The target was the preprotein translocase subunit SecB.

Target sequence: MNVIGFNFTKIEASRSQEFKPGFTITTDIEFTDVREHALDVLKDGQAMIVSFLYRINYKDKKKDIATVYFEGDITLSVSKEEAKDITKQWKKRKLPNSFKIPFFNLILKKCTPKALIIEEDIGIPNHLPLPKIGPGQAPQEDEE

Starting minibinder: SEEEEEEEEEEMEKKAKKAARKAAKAARKAGKAGEPVIVFKPGIKNSNRLRILAEMVDGVMVIVVYLVPSN

Predicted structure:
Amino acid sequence: MNVIGFNFTKIEASRSQEFKPGFTITTDIEFTDVREHALDVLKDGQAMIVSFLYRINYKDKKKDIATVYFEGDITLSVSKEEAKDITKQWKKRKLPNSFKIPFFNLILKKCTPKALIIEEDIGIPNHLPLPKIGPGQAPQEDEE
Amino acid sequence: SEEEEEEEEEEMEKKAKKAARKAAKAARKAGKAGEPVIVFKPGIKNSNRLRILAEMVDGVMVIVVYLVPSN
């Protein structure tokens, strides 16, 4: 199984004008579709498309006060046997962990940097903590 | 239905926060509070939705990763 493409299909972000401290941040990733791609150029395999969403919610007492949201498609090459198995399981909305884990990690790798940039652009806090150095955080605790 | 899924997500979030407190306490006792602690919780079977909760607990960054109901 090889990933041969990654394409964003929607990029959206918003913030409330009433944005204030005291919110919670969650990140959600969901597989939304899995389908075969009809490509005559693959001799020994099948192209497949996995669609996903990626959503960061900033919530104050259950009210959404900011959102960063992506949709995208992952194109992959699998064996014809793998394609049949994946398609069969997806009809039941099932995916094995050996499939889900690598794609969750890929989505995180591609989406996280883009989300951090967008958070800066619209003036909301980063959804992950970044290293912070204060005036008193140098390695010296005492003067000797 | 809708109400049941919302209650289930809230219960899972409460359990995730409890796991974060437990992991932070263990990290402090082990002298490993200086680095993020990642906790993987069992989630809803057959879910295709991943949730990541990042929480600072008494100076320890804890990241809880779990599956939640789809839709």

None of these binders was made or tested, so every structure and binding effect described here is a prediction.

Round 1 made the edits R49→Q/L50→F in the binder's second strand. R49 had formed a salt bridge with target D28 and rested against E30, while L50 had paired its backbone with target I29 and packed against I29 and F104. Predicted binding was far weaker, and the starting sequence remained the working design. The variant had no reliable placement, so lost charge and crowding by the larger ring were only possible causes.

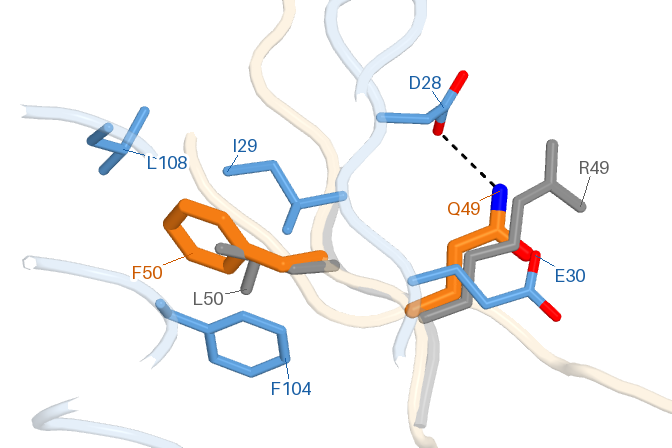
R49→Q/L50→F near target D28, I29, E30 and F104, with old side chains in gray, new ones in orange and target residues in blue. Dashes in these pictures mark polar contacts in a single prediction; the description keeps to bonds found in a majority of the models.

Round 2 tried I52→L/L53→I farther along that strand. I52 had made a backbone hydrogen bond to target T27 and touched L108, whereas L53 had only grazed target I25 and T26. Predicted binding was about the same, and neither edit was kept. L52 preserved the old contacts and I53 settled against target T26, suggesting that these equally sized nonpolar residues filled similar roles.

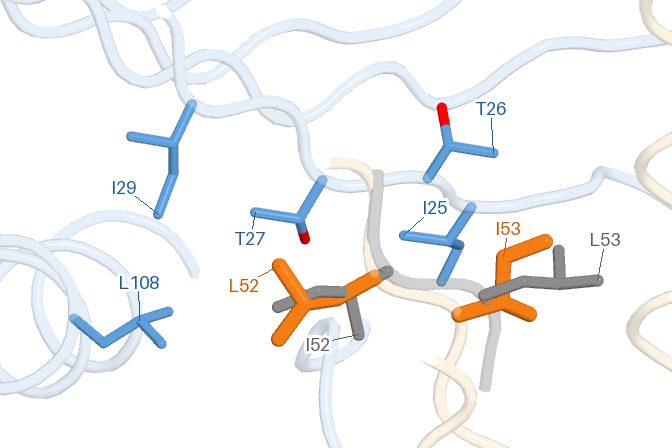
I52→L/L53→I beside target I25, T26, T27 and L108.

In round 3, R51→L/V68→S replaced an arginine that lay against target T26 and formed a salt bridge with D28, plus a loop valine without a steady partner. The pair gave weaker predicted binding and was dropped. L51 still touched target T26, and S68 brushed target N97 and K100. Leucine cannot form a salt bridge, a plausible cost, although the serine may also have mattered.

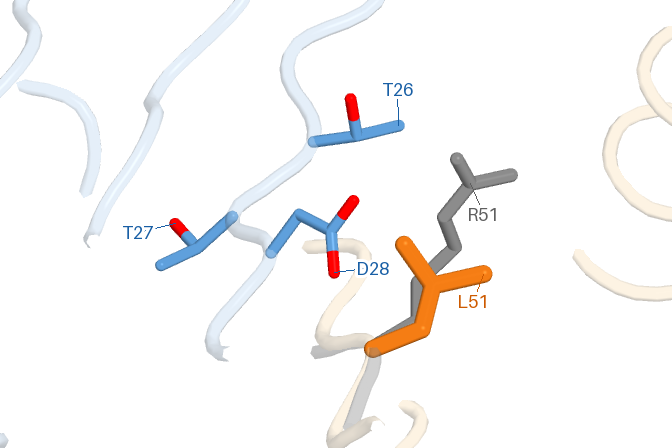
R51→L opposite target T26, T27 and D28.

Round 4 combined R49→I/L50→H/I52→E, changing the binder residues that reached target D28, F104 and L108, respectively. Binding was predicted to be much weaker, so the working design stood. No dependable bound structure emerged, but placing polar or charged groups against a nonpolar helix surface was probably unfavorable, because they would shed water without gaining good partners.

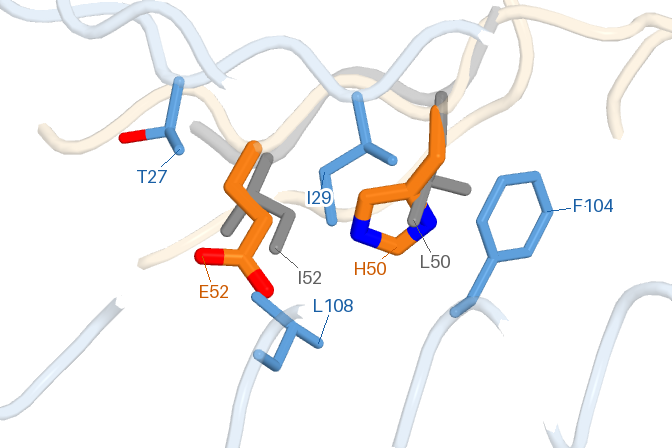
L50→H/I52→E with target T27, I29, F104 and L108.

Round 5 introduced A54→E at a second-strand position with no lasting target contact. Predicted binding was essentially unchanged, and alanine stayed. E54 lay against target I25 and hydrogen-bonded to its backbone, but binder I52 lost contact with target L108, as did binder M61 with target P129. The gains and losses may have cancelled.

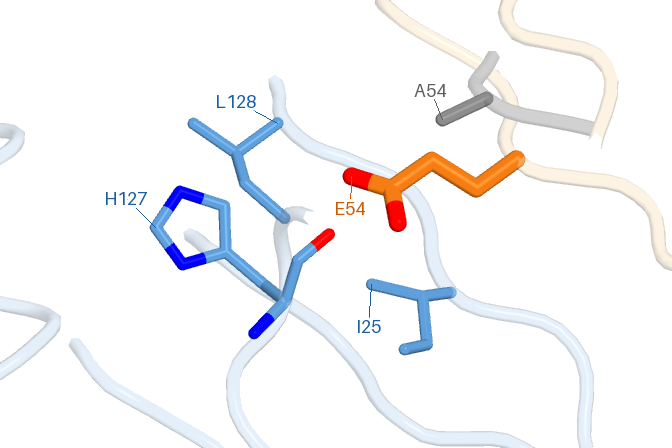
A54→E near target I25, H127 and L128.

Round 6 applied R49→L/L50→F/R51→E to both arginines that paired with target D28 and the leucine that met target F104. The result was far weaker predicted binding, and the edits were discarded. The binder could not be placed with confidence. Removing positive charges and adding a negative one beside acidic target D28 may have turned attraction into repulsion.

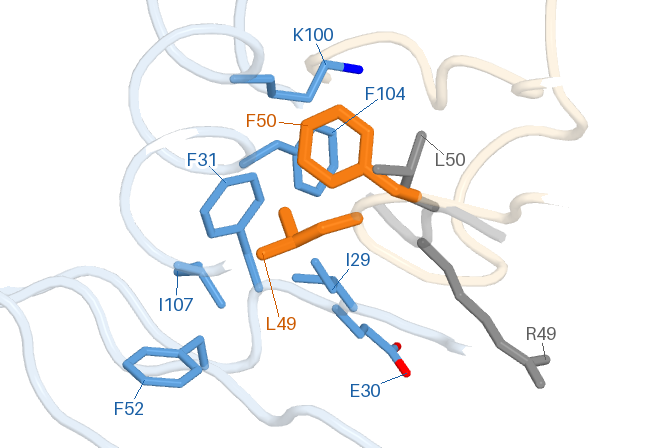
R49→L/L50→F, laid onto the earlier design's pose, near target I29, E30, F31 and F104.

Round 7 tested N48→Y/R51→H. Loop residue N48 had touched target F31 and hydrogen-bonded to the backbones of F31 and R93, while R51 had engaged target T26 and D28. Predicted binding weakened, and neither edit was retained. The new contacts were uncertain, though histidine, shorter than arginine and mostly uncharged, was likely a poorer partner for target D28.

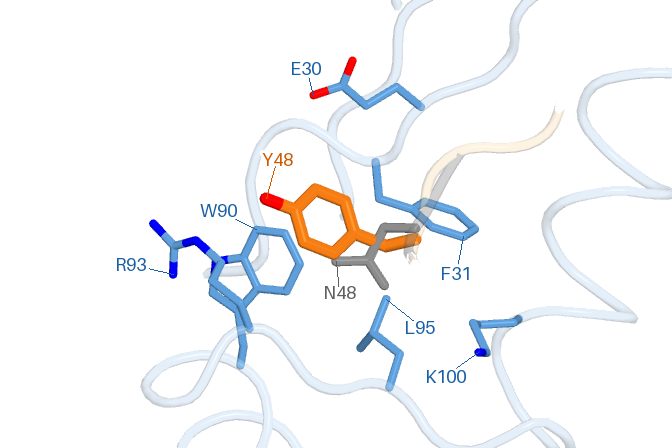
N48→Y among target F31, W90, R93 and L95.

In round 8, N48→R/R49→K changed the asparagine beside target F31 and R93 and the arginine beside target D28 and E30. Predicted binding held level, leaving the working design as it was. R48 kept the backbone pairing with target F31, formed a salt bridge with E30 and leaned on W90 and R93. K49 touched target D28 and E30 without a salt bridge, so one ion pair may simply have replaced another.

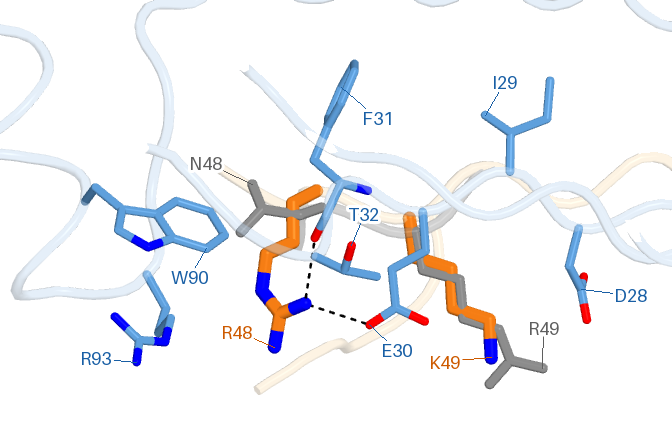
N48→R/R49→K with target D28, E30, F31, W90 and R93.

Round 9 made S70→I in the binder's tail, where serine had only skimmed target E30. Weaker binding was predicted, and the edit was set aside. I70 scarcely reached target R93, while binder N48 traded its hydrogen bond to the backbone of target R93 for one to F31. These small shifts did not clearly explain the result.

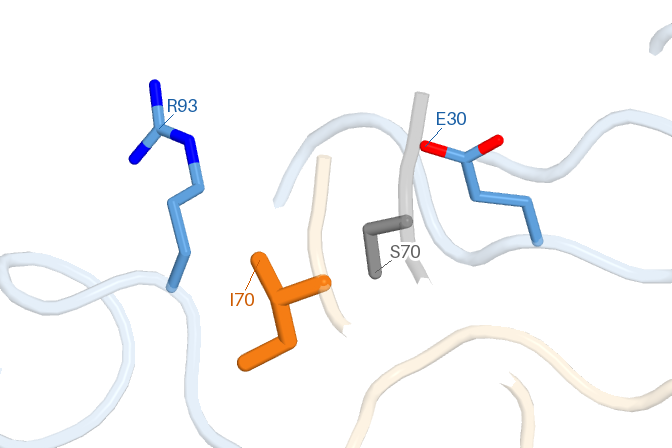
S70→I near target E30 and R93.

Round 10 brought together N46→K/R51→K/I52→M. Loop residue N46 had lacked a steady partner, R51 had contacted target T26 and D28, and I52 had met target T27 and L108. Predicted binding became much weaker, and all were dropped. Without a trustworthy complex the cause was unclear, but K46 may have been repelled by nearby target lysines, and K51 lacked arginine's broad hydrogen-bonding tip.

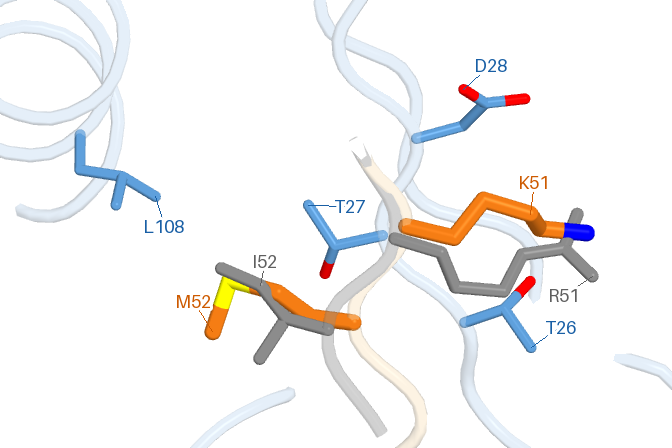
R51→K/I52→M beside target T26, T27, D28 and L108.

Round 11 tried N46→D/I63→M, in the loop and third strand, where neither residue had held a steady target contact. Predicted binding was stronger, and this became the working design. M63 packed against target L128, and D46 lightly touched target R93, K94 and K100. Elsewhere, binder L53 reached target T24 and binder N71 hydrogen-bonded to target E30. Methionine's reach and aspartate's attraction to a basic patch were both plausible contributors, but neither was tested alone.

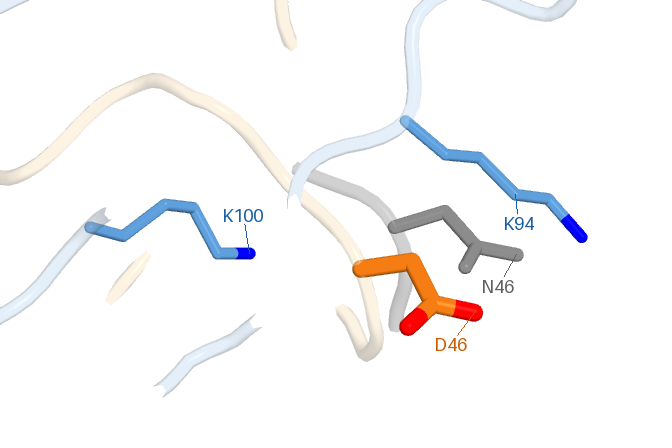
N46→D near target K94 and K100.

In round 12, L67→M replaced a third-strand leucine that rested on target F104. The edit strengthened predicted binding and was carried forward. M67 touched the same residue, so no new partner explained the gain. Its flexible, sulfur-containing side chain may have fitted the aromatic ring more closely.

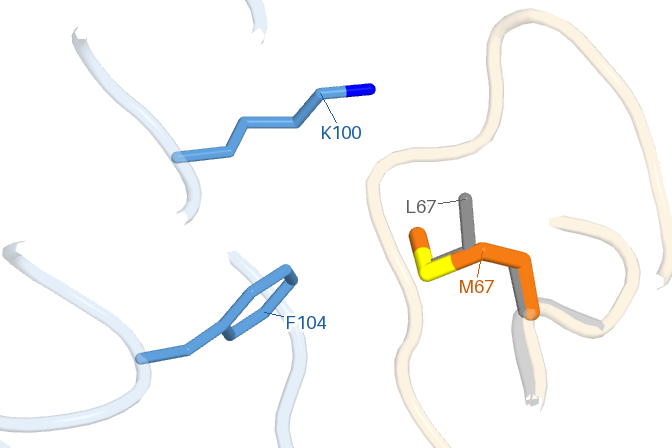
L67→M beside target K100 and F104.

Round 13 tested I52→L alone, at the position paired with target T27 and packed against L108. Predicted binding came out weaker, so isoleucine remained. L52 kept both contacts and also pressed against target T27, leaving no obvious cause. Since this edit had been tolerated alongside L53→I in an earlier working design, any preference for isoleucine's shape probably depended on its surroundings.

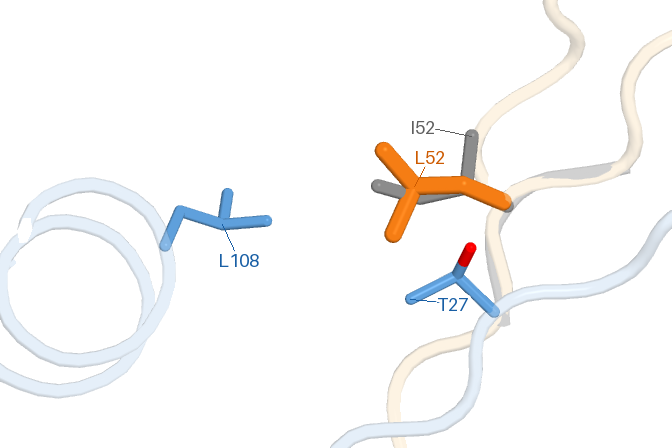
I52→L with target T27 and L108.

Round 14 paired A54→E/M63→L. By then A54 had a backbone hydrogen bond to target I25, and M63 lay against target L128. There was little change in predicted binding, and the pair was not adopted. E54 added packing against target I25 and H127, and L63 still reached target L128. Binder L53, however, lost touch with target T24 and T26, perhaps offsetting any gain.

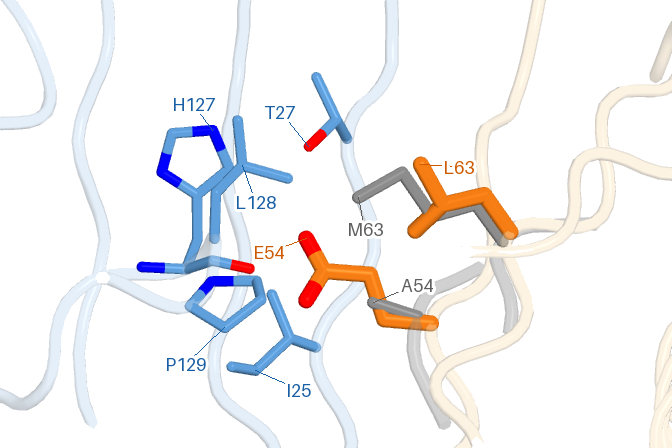
A54→E/M63→L near target I25, H127, L128 and P129.

Round 15 made E8→L/A54→E/N71→Q. E8, in the first helix, had no regular target contact, A54 had paired with the backbone of target I25, and terminal N71 had touched and hydrogen-bonded to target E30. Stronger predicted binding made this the working design. L8 still had no steady partner, E54 added packing against target I25, and Q71 kept the packing and backbone bond to target E30 but lost the other hydrogen bond. Binder R49 also gained packing against target D28. A54→E had made no clear difference before, so the gain may have needed the other edits or the combination.

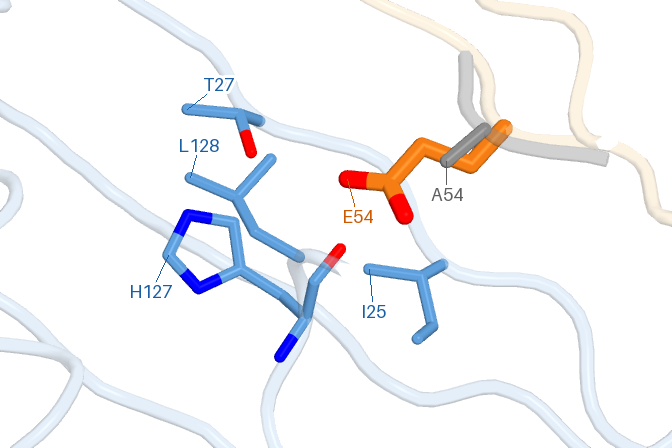
A54→E with target I25, T27, H127 and L128.

Round 16 introduced N48→V, where asparagine had touched target F31 and bonded to the backbones of F31 and R93. Predicted binding stayed much the same, and N48 was retained. V48 kept the contacts with target F31 and nestled against W90, K94 and L95, while binder D46 gained a salt bridge with target K94. These additions may have balanced the lost hydrogen bond to target R93.

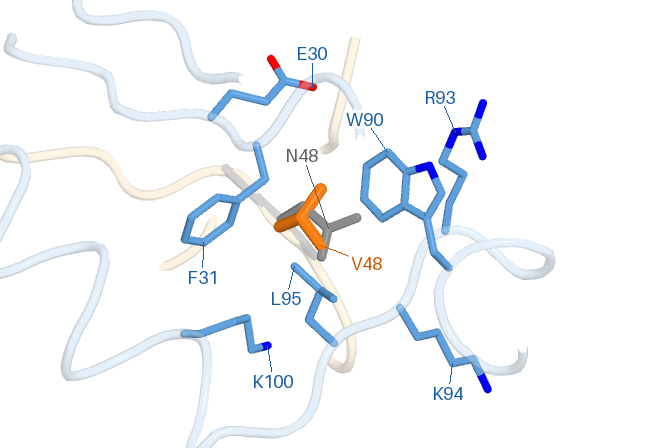
N48→V among target F31, W90, R93, K94 and L95.

The best design overall came from round 15 and carried E8→L/N46→D/A54→E/I63→M/L67→M/N71→Q. Its predicted binding was far stronger than that of the starting design, and its interface was modelled with confidence.

Final sequence: SEEEEEELEEEMEKKAKKAARKAAKAARKAGKAGEPVIVFKPGIKDSNRLRILEEMVDGVMVMVVYMVPSQ

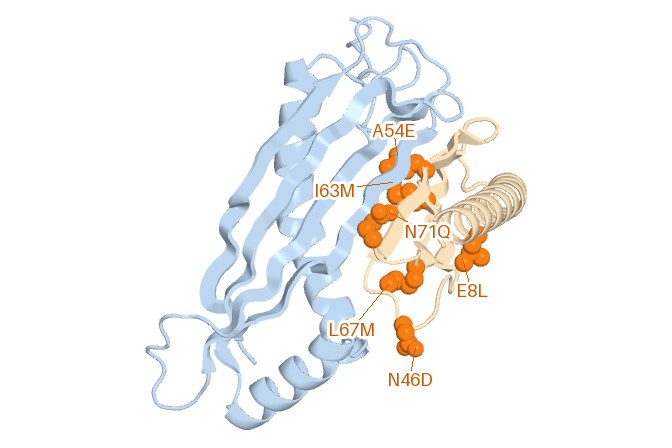
The whole final complex, with the target in pale blue, the binder in pale orange and side chains that differ from the start as orange spheres.

Against SecB, the predictions favored a binder whose residues 48, 50, 52 and 54 paired backbones with target F31, I29, T27 and I25, respectively. Along that stretch they favored alternating chemistry: arginines at binder 49 and 51 facing the acidic target strand around D28 and E30, and leucine at 50 and isoleucine at 52 against target F104 and L108. Binder position 48 was more permissive, accepting valine, or arginine alongside K49. Around this core, the predictions favored methionine at binder 67 against target F104 and, as a pair, aspartate at binder 46 near the target's basic patch with methionine at binder 63 against target L128. They disfavored isoleucine at binder 70 and every variant that replaced binder L50 or R51, although those two positions were only ever changed together with others.